Fitting a nanobody to an RTX toxin-activating acyltransferase

A tryptophan on a strand of the target, an RTX toxin-activating lysine-acyltransferase from Rhodanobacteraceae, meets the starting nanobody's CDR3 loop, while CDR2 reaches toward the target's N-terminal end. All structures and outcomes here come from computer predictions of the interface, not from measurement.

Target sequence: MSDDNYYLQLGWAATAMMKSDLYCRYPVACLDLWIRPAIQLGQIRFFFDRAGGLRGYVTWAFLSAEGEHRLLNDPEVILHLSEWNEGNRLWLLDFVVLGEKPRRRIRETMHLFACVDKAKSLRRDADGRVRKVTVWKHRHFPAP

Starting nanobody: EVQLVESGGGLVQAGGSLRLSCVASGITVSDANLAWYRQPPGNERDWVATINYGLTNYADSVKGRFTVSRDNAKNTLYLQMNSLEPEDTATYYCWDALNGIWGQGTLVTVSS

Backbone model:
Amino acid sequence: MSDDNYYLQLGWAATAMMKSDLYCRYPVACLDLWIRPAIQLGQIRFFFDRAGGLRGYVTWAFLSAEGEHRLLNDPEVILHLSEWNEGNRLWLLDFVVLGEKPRRRIRETMHLFACVDKAKSLRRDADGRVRKVTVWKHRHFPAP
Amino acid sequence: EVQLVESGGGLVQAGGSLRLSCVASGITVSDANLAWYRQPPGNERDWVATINYGLTNYADSVKGRFTVSRDNAKNTLYLQMNSLEPEDTATYYCWDALNGIWGQGTLVTVSS
Repeated sequence: MSDDNYYLQLGWAATAMMKSDLYCRYPVACLDLWIRPAIQLGQIRFFFDRAGGLRGYVTWAFLSAEGEHRLLNDPEVILHLSEWNEGNRLWLLDFVVLGEKPRRRIRETMHLFACVDKAKSLRRDADGRVRKVTVWKHRHFPAP
Repeated sequence: EVQLVESGGGLVQAGGSLRLSCVASGITVSDANLAWYRQPPGNERDWVATINYGLTNYADSVKGRFTVSRDNAKNTLYLQMNSLEPEDTATYYCWDALNGIWGQGTLVTVSS
């Protein structure tokens, strides 16, 4: 049964978004536009504390140069399902961490991508324009 | 060093069944986020099914007919395809969503 599994992950993502100061203000439609593709493609990882409490999630894509250009230059970009895996440019699309400093979860995330040298993420201003691009290099997060 | 090798493709009559295998090396299947895609002749690659956290998701077109499973001892991902239709004709690919690695593909042809 895959529908129950889909809704479980959607519920986790929605719960994390509701608890995030940034994400809680987005329309519910963002679950369908941003989260559903990630769940369908298996390009989402959820964070849990030791008690099993949800602490956030990360989503990612492997973009072509064209997909990257759209991500950087279109404030209202919505990646088509096919664009998520058209290249080798690893981007962390959503990165939500609840109630803790993000460095531990960034380290955990980089360890997921053992064969990829680096990942990128971005931060947008209120108008949706890119304000900052951060490059996360694997060598800065060695295995414990 | 990560490699995914698909096998099990072939010619099958409509209504038949086929099981595809994807043998992984350089990763551990139980820890991986893996998916099956297919590319019909002359068309783009389409998502078929994913296993993540041991949880499975399926495209609407294959739901109820296809099942993803894994054998951790053999480090292998499977796609069981039942009630095959001519529209299922495609090259089937295994995908590692964590490392961005595709397999070489295995051809499935469903005749009417």

Numbering is sequential along each chain, not by an antibody scheme. Every swap is in the nanobody, and each mutant is built on and compared with the reference, the best design so far.

1. Problem: What does A97L do in CDR3, where alanine rests against target Q43 and hydrogen-bonds through its backbone to target W60? Solution: The mutant underperforms badly in silico. No reliable binding arrangement emerges, perhaps because leucine needs more room than this spot offers.

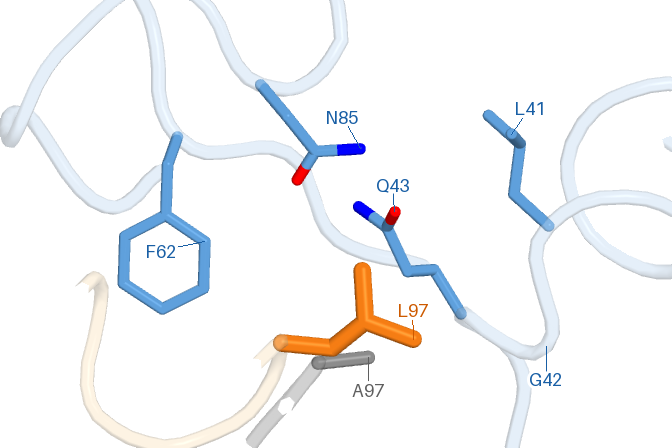
The A97L swap near target Q43 and F62, with the old side chain gray, the new one orange and target residues blue. Each close-up shows one of several predicted models, with close polar atoms joined by dashes; the text goes by what most predictions agree on, which may be fewer bonds.

2. Problem: How does N33S/L98F fare, when N33 in CDR1 hydrogen-bonds to the backbone of target G42 and L98 in CDR3 touches target W60? Solution: Predicted affinity rises sharply, and both swaps enter the reference. Serine keeps the G42 bond, while phenylalanine touches target L112 as well as W60. The ring plausibly covers this hydrophobic patch better, though neither swap can be credited alone.

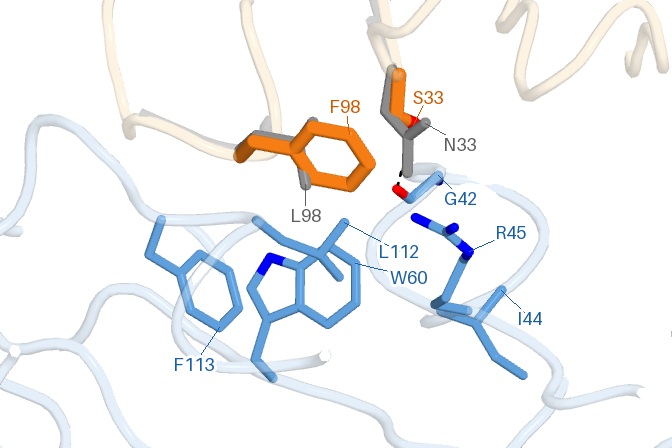
N33S/L98F with target G42, W60 and L112.

3. Problem: What follows from S33R/G100P, given that S33 bonds to the target's G42 backbone and G100 in CDR3 only grazes target F62? Solution: Predicted affinity falls steeply. The complex cannot be modelled with confidence. Arginine's bulk or proline's rigid backbone could be responsible.

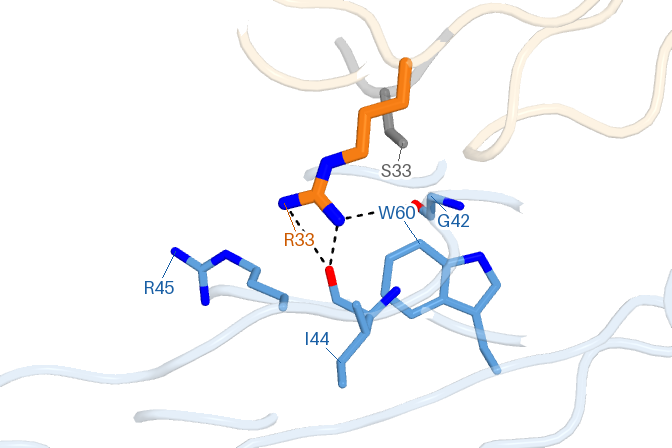
S33R near target G42, R45 and W60.

4. Problem: What about L55T/N99M, where L55 in CDR2 touches target N5 and Q9, and N99 in CDR3 lies against target C115 and bonds to its backbone? Solution: This pair underperforms in silico. Threonine reaches N5 but not Q9, and methionine touches C115 without the hydrogen bond. Either loss could matter.

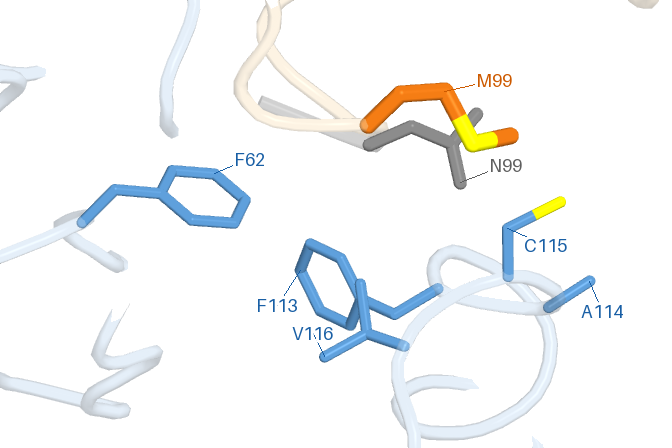
N99M beside target C115 and V116.

5. Problem: Y53 in CDR2 leans on target R45 and hydrogen-bonds to it, so what does Y53F change? Solution: The mutant outperforms the reference in silico and replaces it. Phenylalanine lacks the hydroxyl and only skims R45 in this model. The bond appears dispensable, but the contacts do not explain the gain.

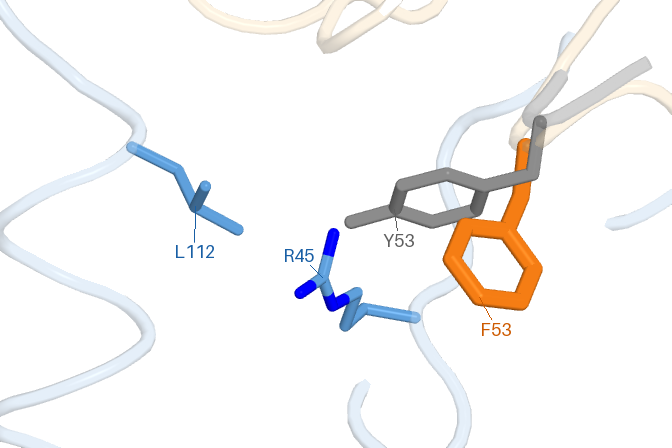
Y53F with target R45 and L112.

6. Problem: What does G100A do where glycine makes only glancing contact with target F62? Solution: Predicted affinity rises, and the swap is kept. Alanine settles against F62, and the backbone of nanobody D31 gains a bond to target R45. The methyl group probably fills a small gap beside the ring and may steady the loop.

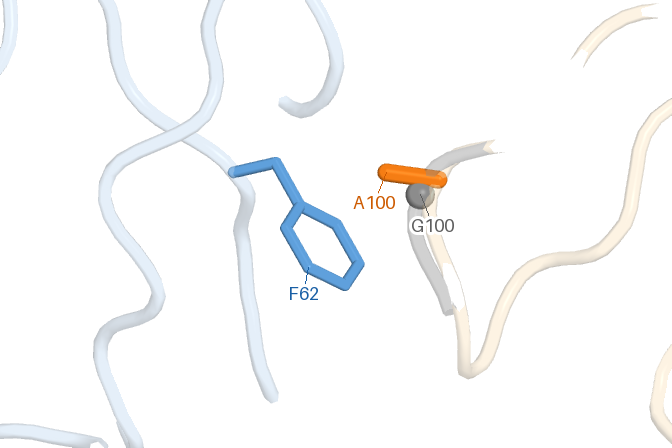
G100A beside target F62.

7. Problem: How does T50R fare in CDR2, where threonine hydrogen-bonds to the backbone of target Q40? Solution: It underperforms in silico. Arginine bonds to the target's Q40 and L41 backbone and touches L41 and G42. However, framework Y37 loses its bond to target N85, and framework W47 loses its hold on Q40. The long side chain seems to make contacts at its neighbours' expense.

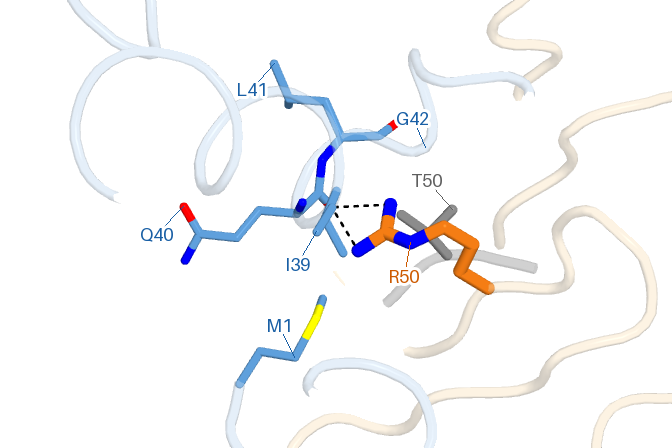
T50R with target Q40, L41 and G42.

8. Problem: What comes of F53Y/L55N, with F53 now resting on target R45 and L55 against target N5, Q9 and W12? Solution: A large fall in predicted affinity follows. Tyrosine regains its R45 bond, but asparagine touches only N5, and nanobody T56 and Y58 lose backbone bonds to target N5 and D4. Tyrosine has already fared worse than phenylalanine, and losing leucine's nonpolar contact probably adds to the cost.

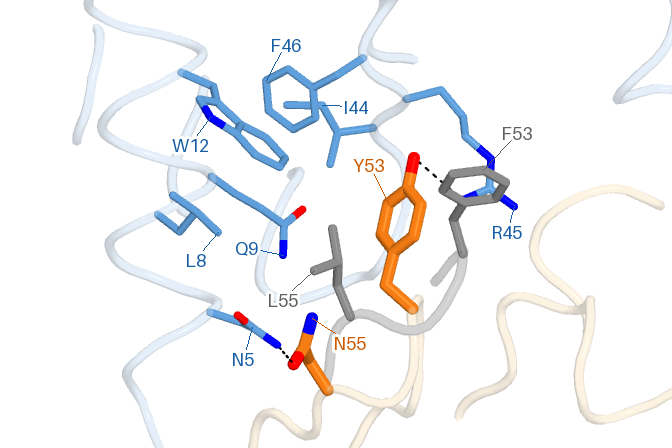
F53Y/L55N with target N5, Q9, W12 and R45.

9. Problem: What happens with L55I, which exchanges the leucine touching target N5, Q9 and W12 for its isomer? Solution: The mutant underperforms by a wide margin in silico. Isoleucine keeps N5 and Q9 but misses W12, and nanobody T56 and Y58 lose bonds along target D3 to N5. Shape seems to count as well as hydrophobicity, since isoleucine branches closer to the backbone.

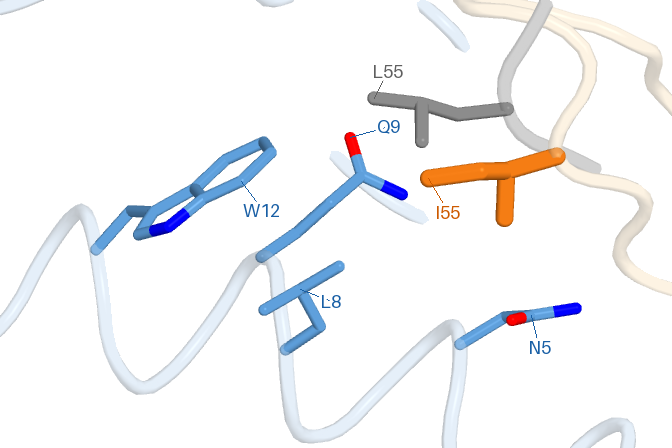
L55I beside target N5, Q9 and W12.

10. Problem: What is the effect of N57D in CDR2, where asparagine bonds to target Q9 and to the backbone of target Y6 and I39? Solution: Predicted affinity falls markedly. Aspartate keeps the Q9 and Y6 bonds but loses I39 and sits close to the negatively charged target D4, from which nanobody Y58 detaches. Charge repulsion and the loss of the amide's hydrogen-bond donor are likely causes.

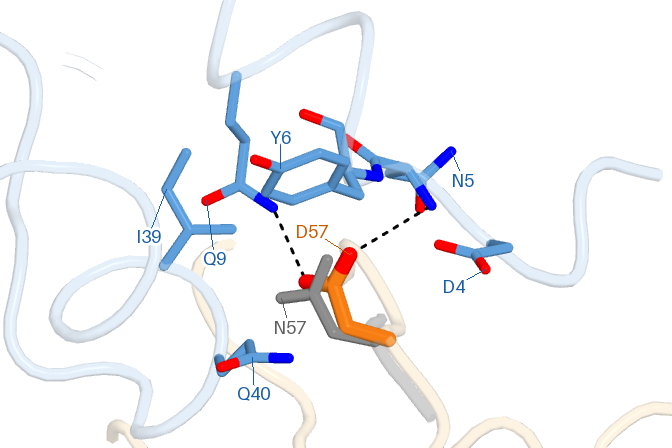
N57D among target D4, Y6, Q9 and I39.

11. Problem: How does F53D compare, putting a small acid in place of the ring that lies against target R45? Solution: It outperforms in silico and becomes the reference. Aspartate still touches R45, and nanobody N52 gains a hydrogen bond to that arginine. This model shows no salt bridge from D53, so removing the ring may simply let N52 and R45 meet.

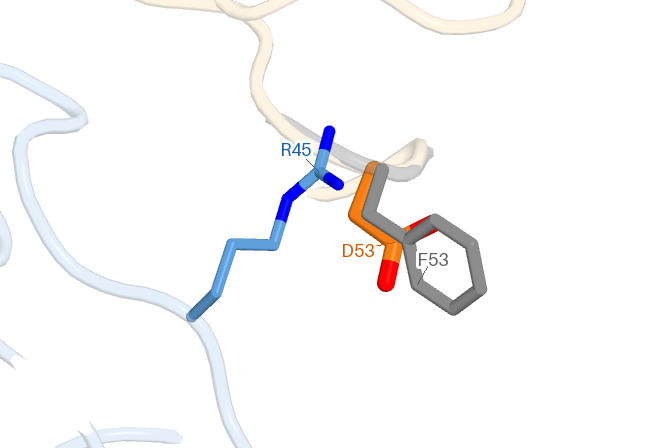
F53D beside target R45.

12. Problem: What does N52Q do to the CDR2 residue that touches target G42 and bonds to target R45 and the I44 backbone? Solution: Predicted affinity is essentially unchanged, so N52 stays. Glutamine keeps both bonds, and nanobody D53 forms a salt bridge with R45, but nanobody D31 and F98 lose their R45 contacts. The gains and losses appear to cancel.

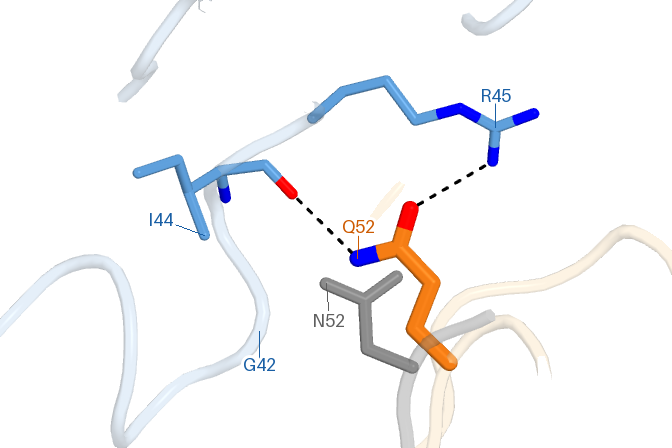
N52Q with target G42, I44 and R45.

13. Problem: What results from T50Y, at the threonine bonded to the target's Q40 backbone? Solution: The mutant underperforms heavily in silico. Tyrosine bonds instead to target Q9 and the I39 backbone. Framework Y37 and W47 both come away from target L41, and Y37 loses its bond to target N85. As with arginine, bulk here seems to displace the framework.

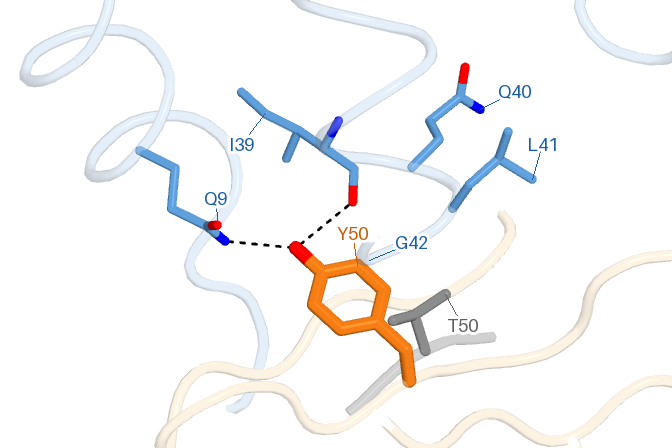
T50Y with target Q9, I39, Q40 and L41.

14. Problem: How does L55V/A100T fare, with L55 touching target N5, Q9 and W12, and A100 touching target F62? Solution: There is a steep fall in predicted affinity. Threonine still meets F62, but valine misses W12, and framework contacts with target Q40 and L41 thin out. The result echoes isoleucine at 55, although threonine at 100 may share the blame.

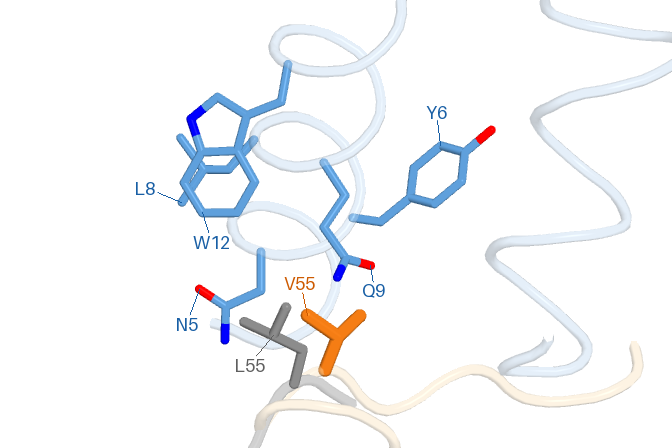
L55V near target N5, Q9 and W12.

15. Problem: What does D53G do by removing the side chain that rests on target R45? Solution: The mutant performs on a par with the reference in silico, and D53 is retained. Glycine hardly contacts R45, and nanobody Y37 loses touch with target L41. The tie suggests that aspartate's advantage comes more from shedding the ring than from adding charge.

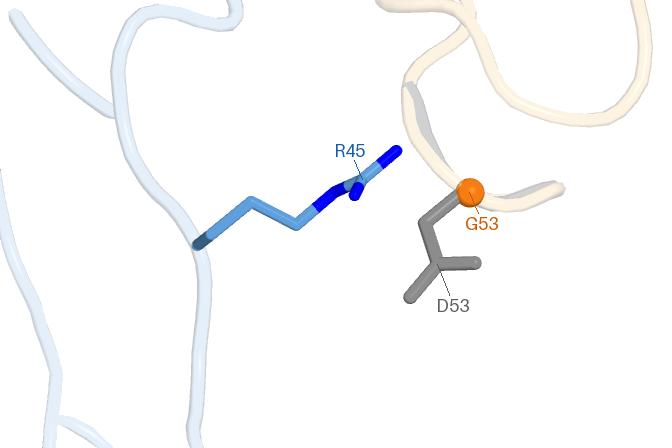
D53G beside target R45.

16. Problem: What about A97L/F98L, where A97's backbone bonds to target W60 and F98 touches target R45, W60, L112 and F113? Solution: Predicted affinity falls a long way. L97 keeps the backbone bond and presses against target G42 and Q43, while nanobody S33 loses its G42 bond. L98 retains only W60 and F113. Crowding at 97 and poorer coverage at 98 may both contribute.

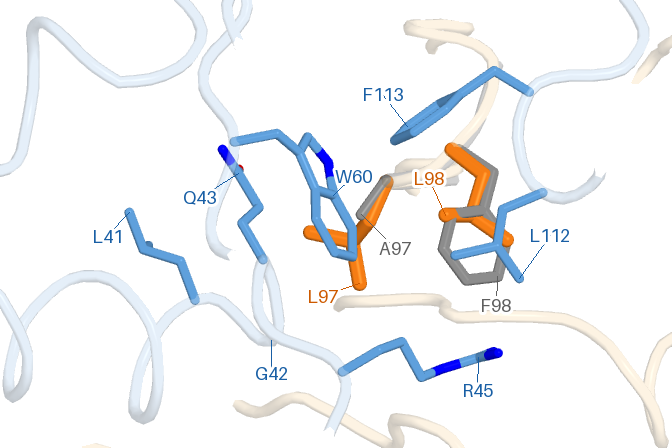
A97L/F98L with target G42, Q43, W60, L112 and F113.

17. Problem: What does N57P do where asparagine hydrogen-bonds to target Q9? Solution: It underperforms severely in silico. Proline touches target Q40 but cannot make the Q9 bond, and framework W47 and Y37 lose a bond to Q40 and contact with L41, respectively. The missing amide and a constrained backbone probably both disturb the fit.

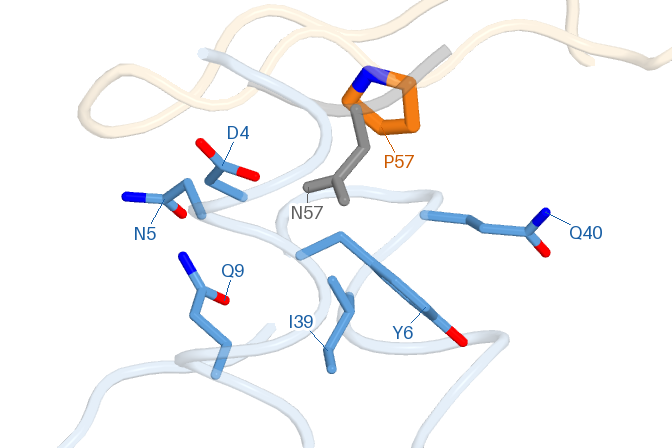
N57P among target Y6, Q9 and Q40.

The best design is mutant 11, which carries N33S/Y53D/L98F/G100A. Its interface is confidently modelled, and its predicted affinity is far above that of the start.

Final nanobody: EVQLVESGGGLVQAGGSLRLSCVASGITVSDASLAWYRQPPGNERDWVATINDGLTNYADSVKGRFTVSRDNAKNTLYLQMNSLEPEDTATYYCWDAFNAIWGQGTLVTVSS

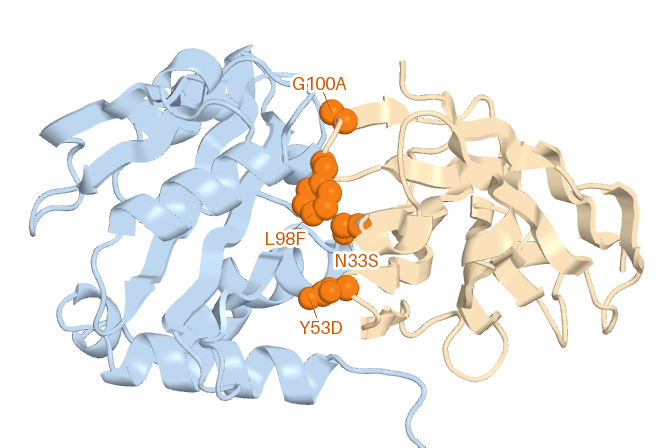
The whole final complex, with the target pale blue, the nanobody pale orange and side chains that differ from the start as orange spheres.

Against this target, the predictions favor a closely fitted CDR3: alanine at 97, an aromatic ring at 98 across target W60, L112 and F113, and alanine at 100 against target F62. The support for F98, and for serine at 33 by target G42, comes from paired swaps.

In CDR2, they favor leucine at 55, reaching target W12 while T56 and Y58 bond along target D3 to N5, and a neutral amide at 57 facing target Q9. A compact threonine at 50 leaves framework Y37 and W47 in contact with target Q40, L41 and N85. Near target R45 there is more freedom, with either amide serving at 52 and aspartate or glycine at 53.

The models argue against bulk at 50 and 97, aromatic rings at 53, shorter or beta-branched residues at 55, and an acid or proline at 57. New contacts tend not to pay when they cost the framework or CDR2 its existing hold.